# Reading a minibinder's interface with an ArsR-type protein

The target, an HTH arsR-type domain-containing protein: MAGRNLVGPEADALDLGTVFRALGDEHRRSVMTELAADRSDSERGCNSFDLPISKQTQTHHFRVLREAGLIDEIDYGNRKGIRLRRADIEKRFPGLLALLGAGPPADTAPR

The starting design, a 77-residue minibinder: DEQSRELLREGFKFMIEILNYASKAPDGLHEFLSEIQSKLLKEMIRFIDGEISDEEFEEKIEELQEELKEIIEESEQ

Co-folded model of the target and the binder:
Amino acid sequence: MAGRNLVGPEADALDLGTVFRALGDEHRRSVMTELAADRSDSERGCNSFDLPISKQTQTHHFRVLREAGLIDEIDYGNRKGIRLRRADIEKRFPGLLALLGAGPPADTAPR
Amino acid sequence: DEQSRELLREGFKFMIEILNYASKAPDGLHEFLSEIQSKLLKEMIRFIDGEISDEEFEEKIEELQEELKEIIEESEQ
């Protein structure tokens, strides 16, 4: 049986303020950096991000990203998959994902 | 319009820089950084909504970038 997408905002309802509040946490930003950098946009397991936080905190972070419209969460019952909503984000906020995927902090590699 | 998209991308880039710095900054700076974030977000929304011109938005970004530089330089003294 295929997984079930959890509810998130419509593509045309993505809100800039909500997006940047979701990116305020360093772990959520790290997840988005990894997803944006991986051009395959393949689905990943929630545990594949190797975050130094509790499972409960991780679940909360993925919910925040989903509710901001940055990811799809797919519920398989015994696990969840994570997938970047690249096309929706690029349509609404062109160039944002490229900036996130470049990743490195400005203080280590000045331009 | 391509020029407006480039300016908005400059805003995105600047916001991400602020967020990255805030995660490393001393706790005493968080109120100042939060104020810069709020101002920048407000101006980006006004720009997207067409309420301010390209020139006005560019000026606001430059002002906020200068504010951030001053905060960082003082903290590194």

The site is largely hydrophobic. The target's Leu16, Phe20 and Leu23 form one part, and its Phe93, Leu96, Leu99 and Leu100 another. It also includes the target's charged Glu26 and Arg29 and a proline-rich loop.

All structures and effects described here are computed predictions, untested by experiment. Each step makes one or more replacements in the baseline, the best design so far.

## Around the target's Phe20

Step 1 is Met44Leu, in the binder's second helix, where methionine rests against target Leu16 and Phe20. Would you expect affinity to go up or down?

Prediction: up, and Met44Leu enters the baseline. Leucine keeps the contact with target Leu16 but gives up Phe20. A less flexible side chain may cost less to hold in place, though the contacts alone do not explain the gain.

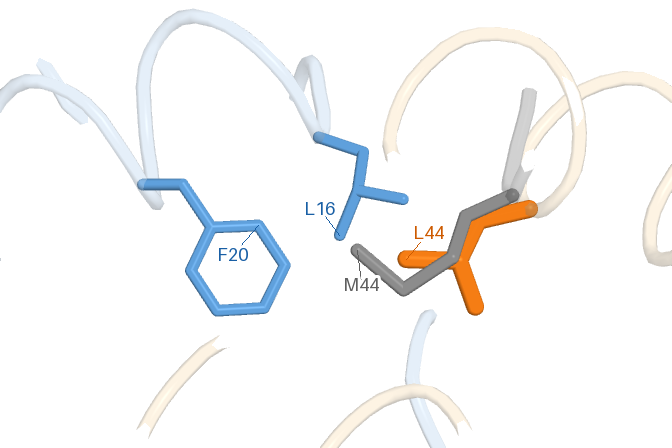
Met44Leu, with the old side chain in gray, the new one in orange, and target Leu16 and Phe20 in blue. Throughout, dashed lines are the polar contacts of just the one model drawn; the text counts only contacts that most of the models share.

Step 2 is Met15Glu, at a first-helix position that lies against target Phe20. Is it true that this would impair recognition?

Prediction: true, and severely. Glutamate still meets the ring, while binder Leu19 gains contact with target Phe20 and binder Ile45 with target Leu16. The cost of burying a negative charge against a nonpolar surface probably outweighs these additions.

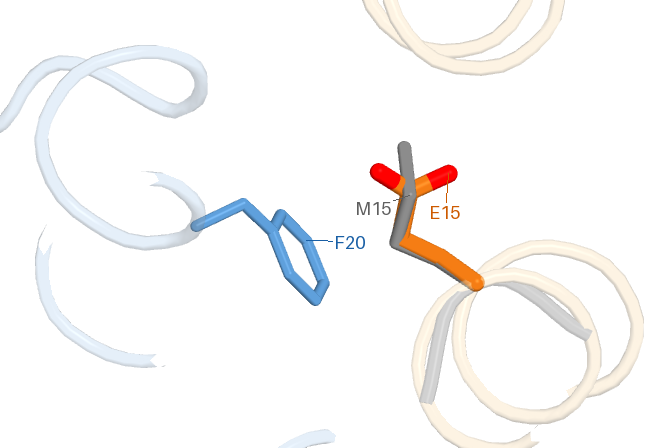
Met15Glu beside target Phe20.

Step 3 is Leu19Pro. This first-helix leucine touches target Leu23 and Arg29, and its backbone accepts a hydrogen bond from that arginine. Is the variant affinity-enhancing, affinity-reducing or neutral?

Prediction: strongly affinity-reducing. No reliable bound arrangement emerges. Proline lacks the amide hydrogen that a helix uses, so it probably distorts the backbone as well as removing leucine's packing.

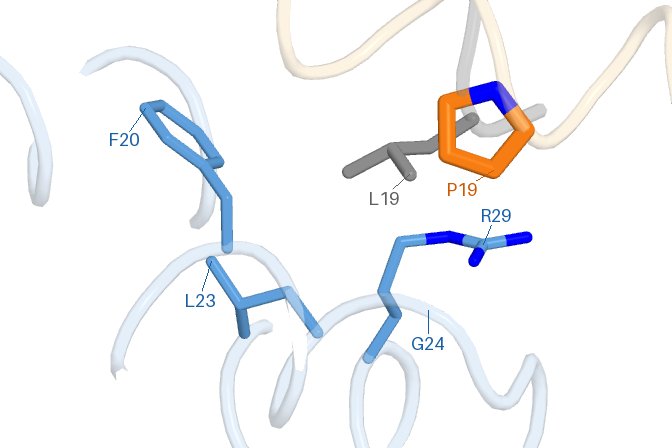
Leu19Pro, drawn on the baseline's pose, with target Phe20, Leu23, Gly24 and Arg29.

## The stretch from target Phe93 to Leu99

Step 4 is Arg9Ile, early in the first helix, where the baseline's arginine touches target Gly95. What is your verdict?

Prediction: beneficial, and Arg9Ile is carried forward. Isoleucine touches both Gly95 and Leu99 of the target. A branched hydrocarbon plausibly suits this nonpolar patch better than a long, charged side chain does.

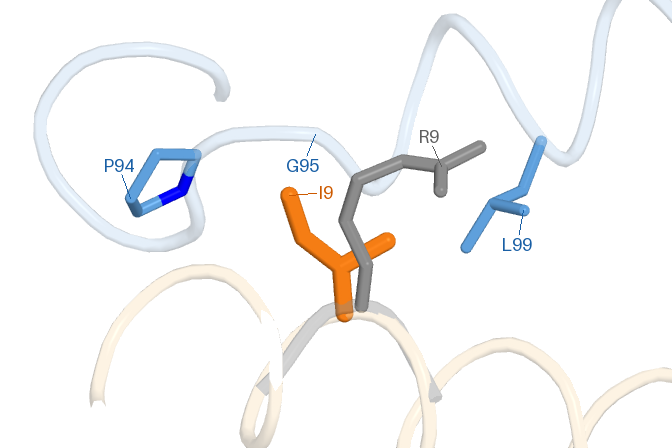
Arg9Ile with target Pro94, Gly95 and Leu99.

Step 5 is Phe12Gly, one turn along, where the ring sits among target Leu16, Phe20, Phe93 and Leu96. Does binding rise?

Prediction: no, it falls sharply, and the binder cannot be placed with confidence. Glycine presumably leaves the hydrophobic hollow empty and may also loosen the helix.

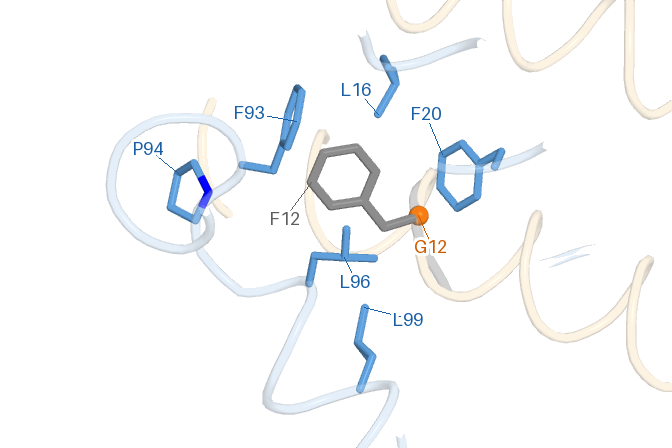
Phe12Gly, drawn on the baseline's pose, with target Leu16, Phe20, Phe93 and Leu96.

## Between the target's Arg29 and Leu16

Step 6 is Leu19Phe/Glu43Gln. Binder Leu19 meets target Leu23 and Arg29, while Glu43, in the second helix, has no lasting target contact. Which way do you think affinity moves?

Prediction: far down. Phenylalanine touches target Phe20, Leu23, Gly24 and Arg29, and binder Ile48 reaches target Phe93. However, target Arg29 loses its hydrogen bonds to binder Ser23 and to the backbone at position 19. Those losses may matter more than the added packing, but neither replacement can be blamed alone.

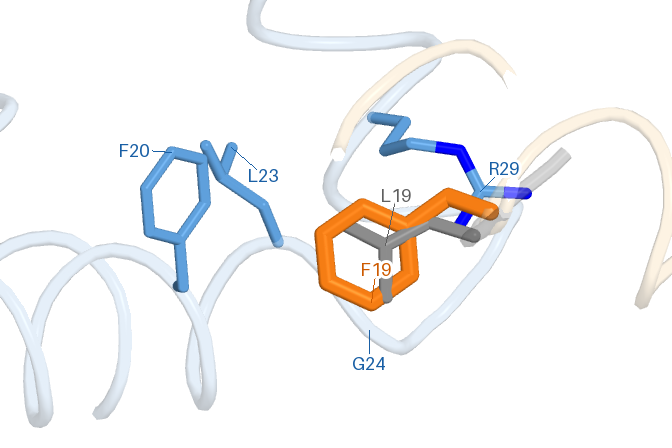
Leu19Phe with target Phe20, Leu23, Gly24 and Arg29.

Step 7 is Leu19Asn, which puts an amide of similar size where leucine meets target Leu23 and Arg29. True or false: recognition would suffer?

Prediction: true, it would suffer greatly. The complex has no dependable geometry. Asparagine seeks hydrogen-bond partners, which the side chain of target Leu23 cannot offer, so similar size is probably not enough.

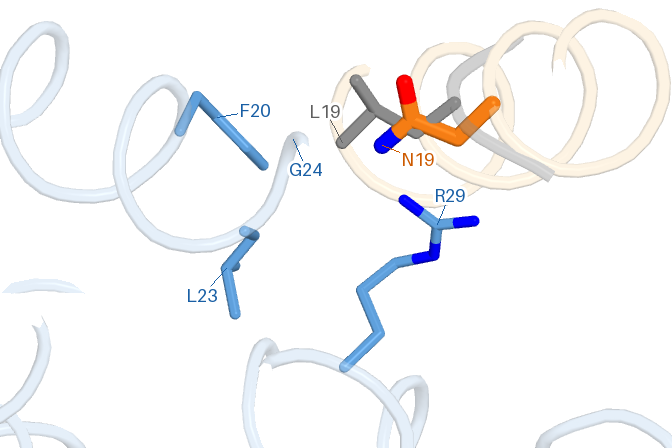
Leu19Asn, drawn on the baseline's pose, with target Phe20, Leu23, Gly24 and Arg29.

Step 8 is Phe12Ile/Met15Val. Both original residues touch target Phe20, and the binder's ring also reaches target Leu16, Phe93 and Leu96. How would you classify the effect on affinity?

Prediction: strongly affinity-reducing, with the binder's placement left uncertain. Both new side chains are hydrophobic, but they are shorter and branch near the backbone, so they may fill the space poorly. Their separate effects are unknown.

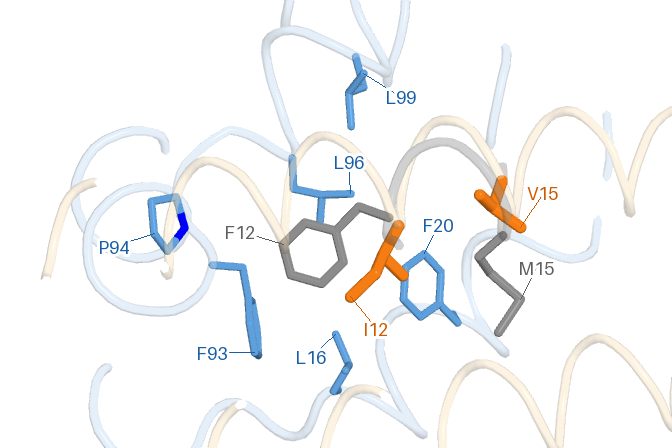
Phe12Ile/Met15Val, drawn on the baseline's pose, with target Leu16, Phe20, Phe93 and Leu96.

Step 9 is Ser23Thr/Leu44Pro. The first-helix serine hydrogen-bonds to target Arg29, and the leucine leans on target Leu16. Your verdict?

Prediction: highly detrimental. No convincing docking is found. Proline disrupting the second helix is the likeliest explanation, although threonine may contribute.

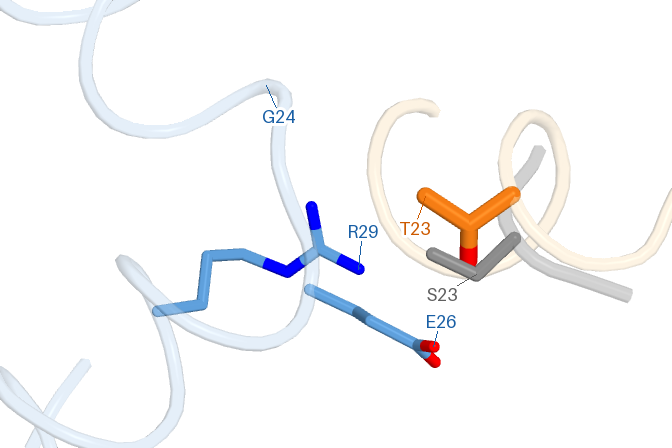
Ser23Thr, drawn on the baseline's pose, with target Gly24, Glu26 and Arg29.

Step 10 is Phe12Met/Ser23Thr, changing the ring among target Leu16, Phe20, Phe93 and Leu96 along with the serine bonded to target Arg29. Does binding strengthen?

Prediction: no, it weakens greatly. Threonine keeps the hydrogen bond and adds contact with target Glu26. Methionine retains target Phe20 and Leu96 but loses Leu16 and Phe93. An underfilled hollow would fit the other results at binder position 12, though this pair does not isolate the cause.

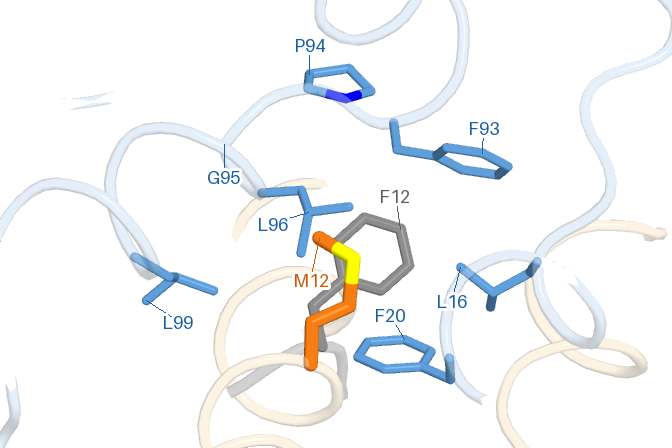
Phe12Met with target Leu16, Phe20, Phe93 and Leu96.

Step 11 is Ile45Phe, at a second-helix position that only grazes target Leu16. In your opinion, does affinity go up or down?

Prediction: down, by a wide margin, and no trustworthy binding geometry remains. The ring may crowd the target or the binder's own helices. A light contact need not mean there is room to spare.

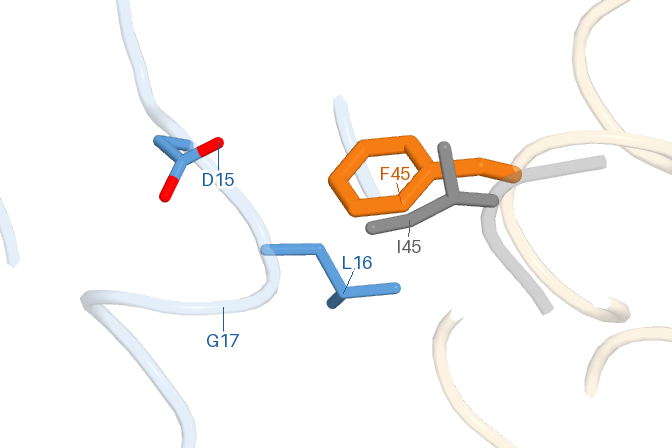
Ile45Phe with target Asp15, Leu16 and Gly17.

## Around the target's Leu100, Glu26 and Arg29

Step 12 is Ile16Leu/Ser23Asp, both in the first helix. The isoleucine touches target Leu99 and Leu100, and the serine hydrogen-bonds to target Arg29. Is it true that this pair would impair recognition?

Prediction: not true; recognition would improve, and both replacements join the baseline. The binder's new Leu16 keeps the old contacts and adds target Phe20. Its Asp23 forms a salt bridge with target Arg29, despite the like charge of target Glu26 nearby. Binder Leu68 also gains contact with target Pro110. Better packing, charge pairing or both could account for the gain.

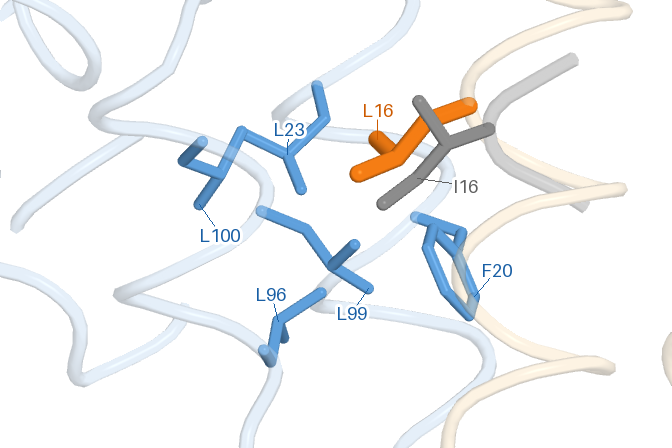
Ile16Leu with target Phe20, Leu23, Leu96, Leu99 and Leu100.

Step 13 is Leu19Arg, again at the leucine against target Leu23 and Arg29. Does it enhance affinity, reduce it or leave it alone?

Prediction: it reduces affinity greatly, leaving no well-defined complex. A positive charge here probably repels target Arg29 and sits poorly against target Leu23.

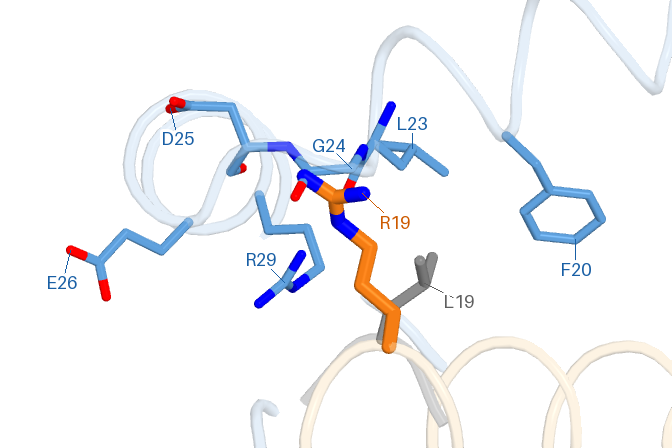
Leu19Arg, drawn on the baseline's pose, with target Phe20, Leu23, Glu26 and Arg29.

Step 14 is Leu19Phe/Ile48Asp. The leucine touches target Leu23 and Arg29, while the second-helix isoleucine just brushes target Leu16. What is the verdict here?

Prediction: roughly neutral, so the baseline stands. Phenylalanine again adds target Phe20 and Gly24, this time keeping the backbone hydrogen bond to Arg29. Binder Asp48 touches target Leu16 and forms a salt bridge with target Arg92.

Elsewhere, binder Asp23 meets target Glu26, and binder Leu41 trades target Leu16 for Phe20. Binder Ile9 loses target Leu99, and binder Phe12 loses target Leu16. Gains and losses may cancel. Compared with step 6, both the baseline and the partner replacement differ, so phenylalanine seems tolerable in some settings.

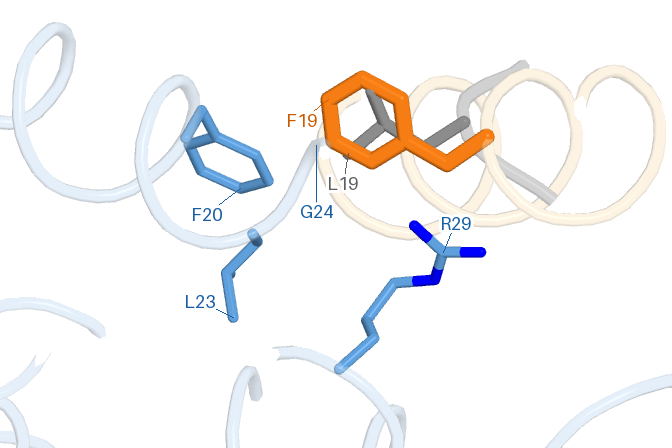
Leu19Phe beside target Phe20, Leu23, Gly24 and Arg29.

Step 15 is Leu19Asp, placing a negative charge where leucine meets target Leu23 and Arg29. Does binding rise?

Prediction: no, it drops steeply. Aspartate forms a salt bridge with target Arg29, but the binder sits differently, and this position loses both its backbone hydrogen bond and its contact with target Leu23. The charge pair apparently cannot make up for them.

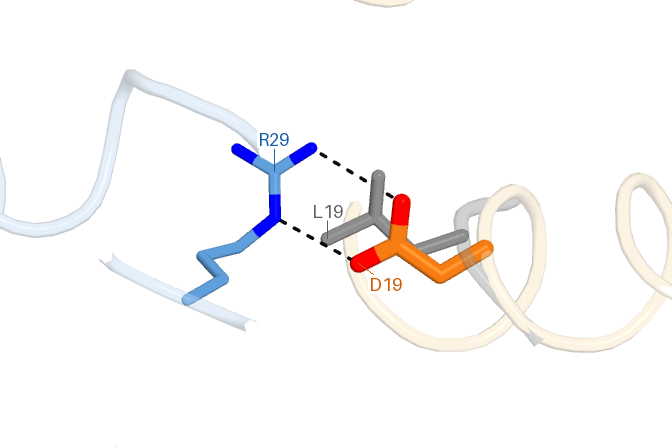
Leu19Asp with target Arg29, the baseline binder overlaid on the variant's pose.

## The target's proline-rich loop

Step 16 is Asn20Gln, lengthening a first-helix side chain that hydrogen-bonds to target Arg29 and touches target Pro104. Would you say affinity goes up or down?

Prediction: neither, it seems, and the baseline keeps asparagine. Glutamine lies against target Pro104 and Pro105 and hydrogen-bonds to the latter's backbone. Meanwhile, binder positions 19 and 20 both lose hold of target Arg29, in what looks like an even exchange.

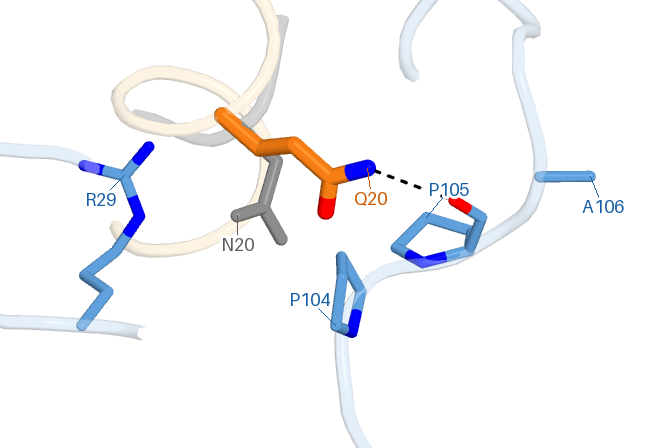
Asn20Gln with target Arg29, Pro104, Pro105 and Ala106.

## The whole interface

The best design carries Arg9Ile/Ile16Leu/Ser23Asp/Met44Leu and is predicted to bind far better than the starting design, with a confidently modelled interface.

Its sequence: DEQSRELLIEGFKFMLEILNYADKAPDGLHEFLSEIQSKLLKELIRFIDGEISDEEFEEKIEELQEELKEIIEESEQ

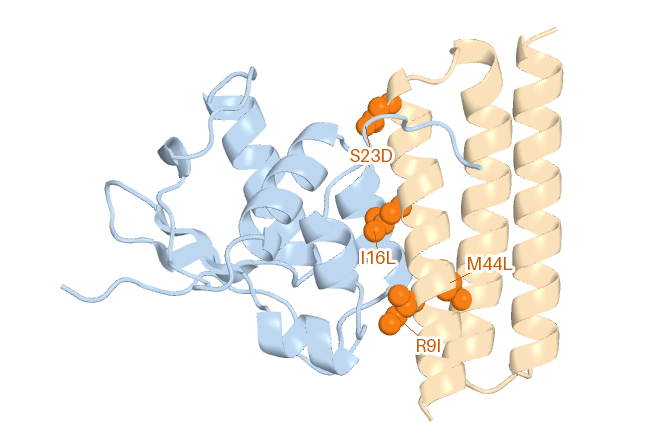
The final complex, with the target in pale blue, the binder in pale orange and the side chains that differ from the start as orange spheres.

What does this target want from a binder? The predictions favor a hydrophobic stripe along the first helix. Binder Phe12 sits among target Leu16, Phe20, Phe93 and Leu96, binder Met15 covers target Phe20, and binder Leu19 meets target Leu23. Aliphatic side chains at binder positions 9 and 16 reach target Leu99, while the second helix sets Leu41 and Leu44 against target Leu16.

At the edge, the favored design gives target Arg29 polar partners: the binder's Asn20, Asp23 and Leu19 backbone. Binder Tyr21, Leu68 and Ile72 also rest against target Pro110, though no step tests them.

The predictions argue against smaller side chains at binder position 12, a negative charge at 15, polar or charged residues at 19, a bulky ring at 45, and proline within the contacting helices. They favor a salt bridge at the rim only where the hydrophobic packing beside it stays intact.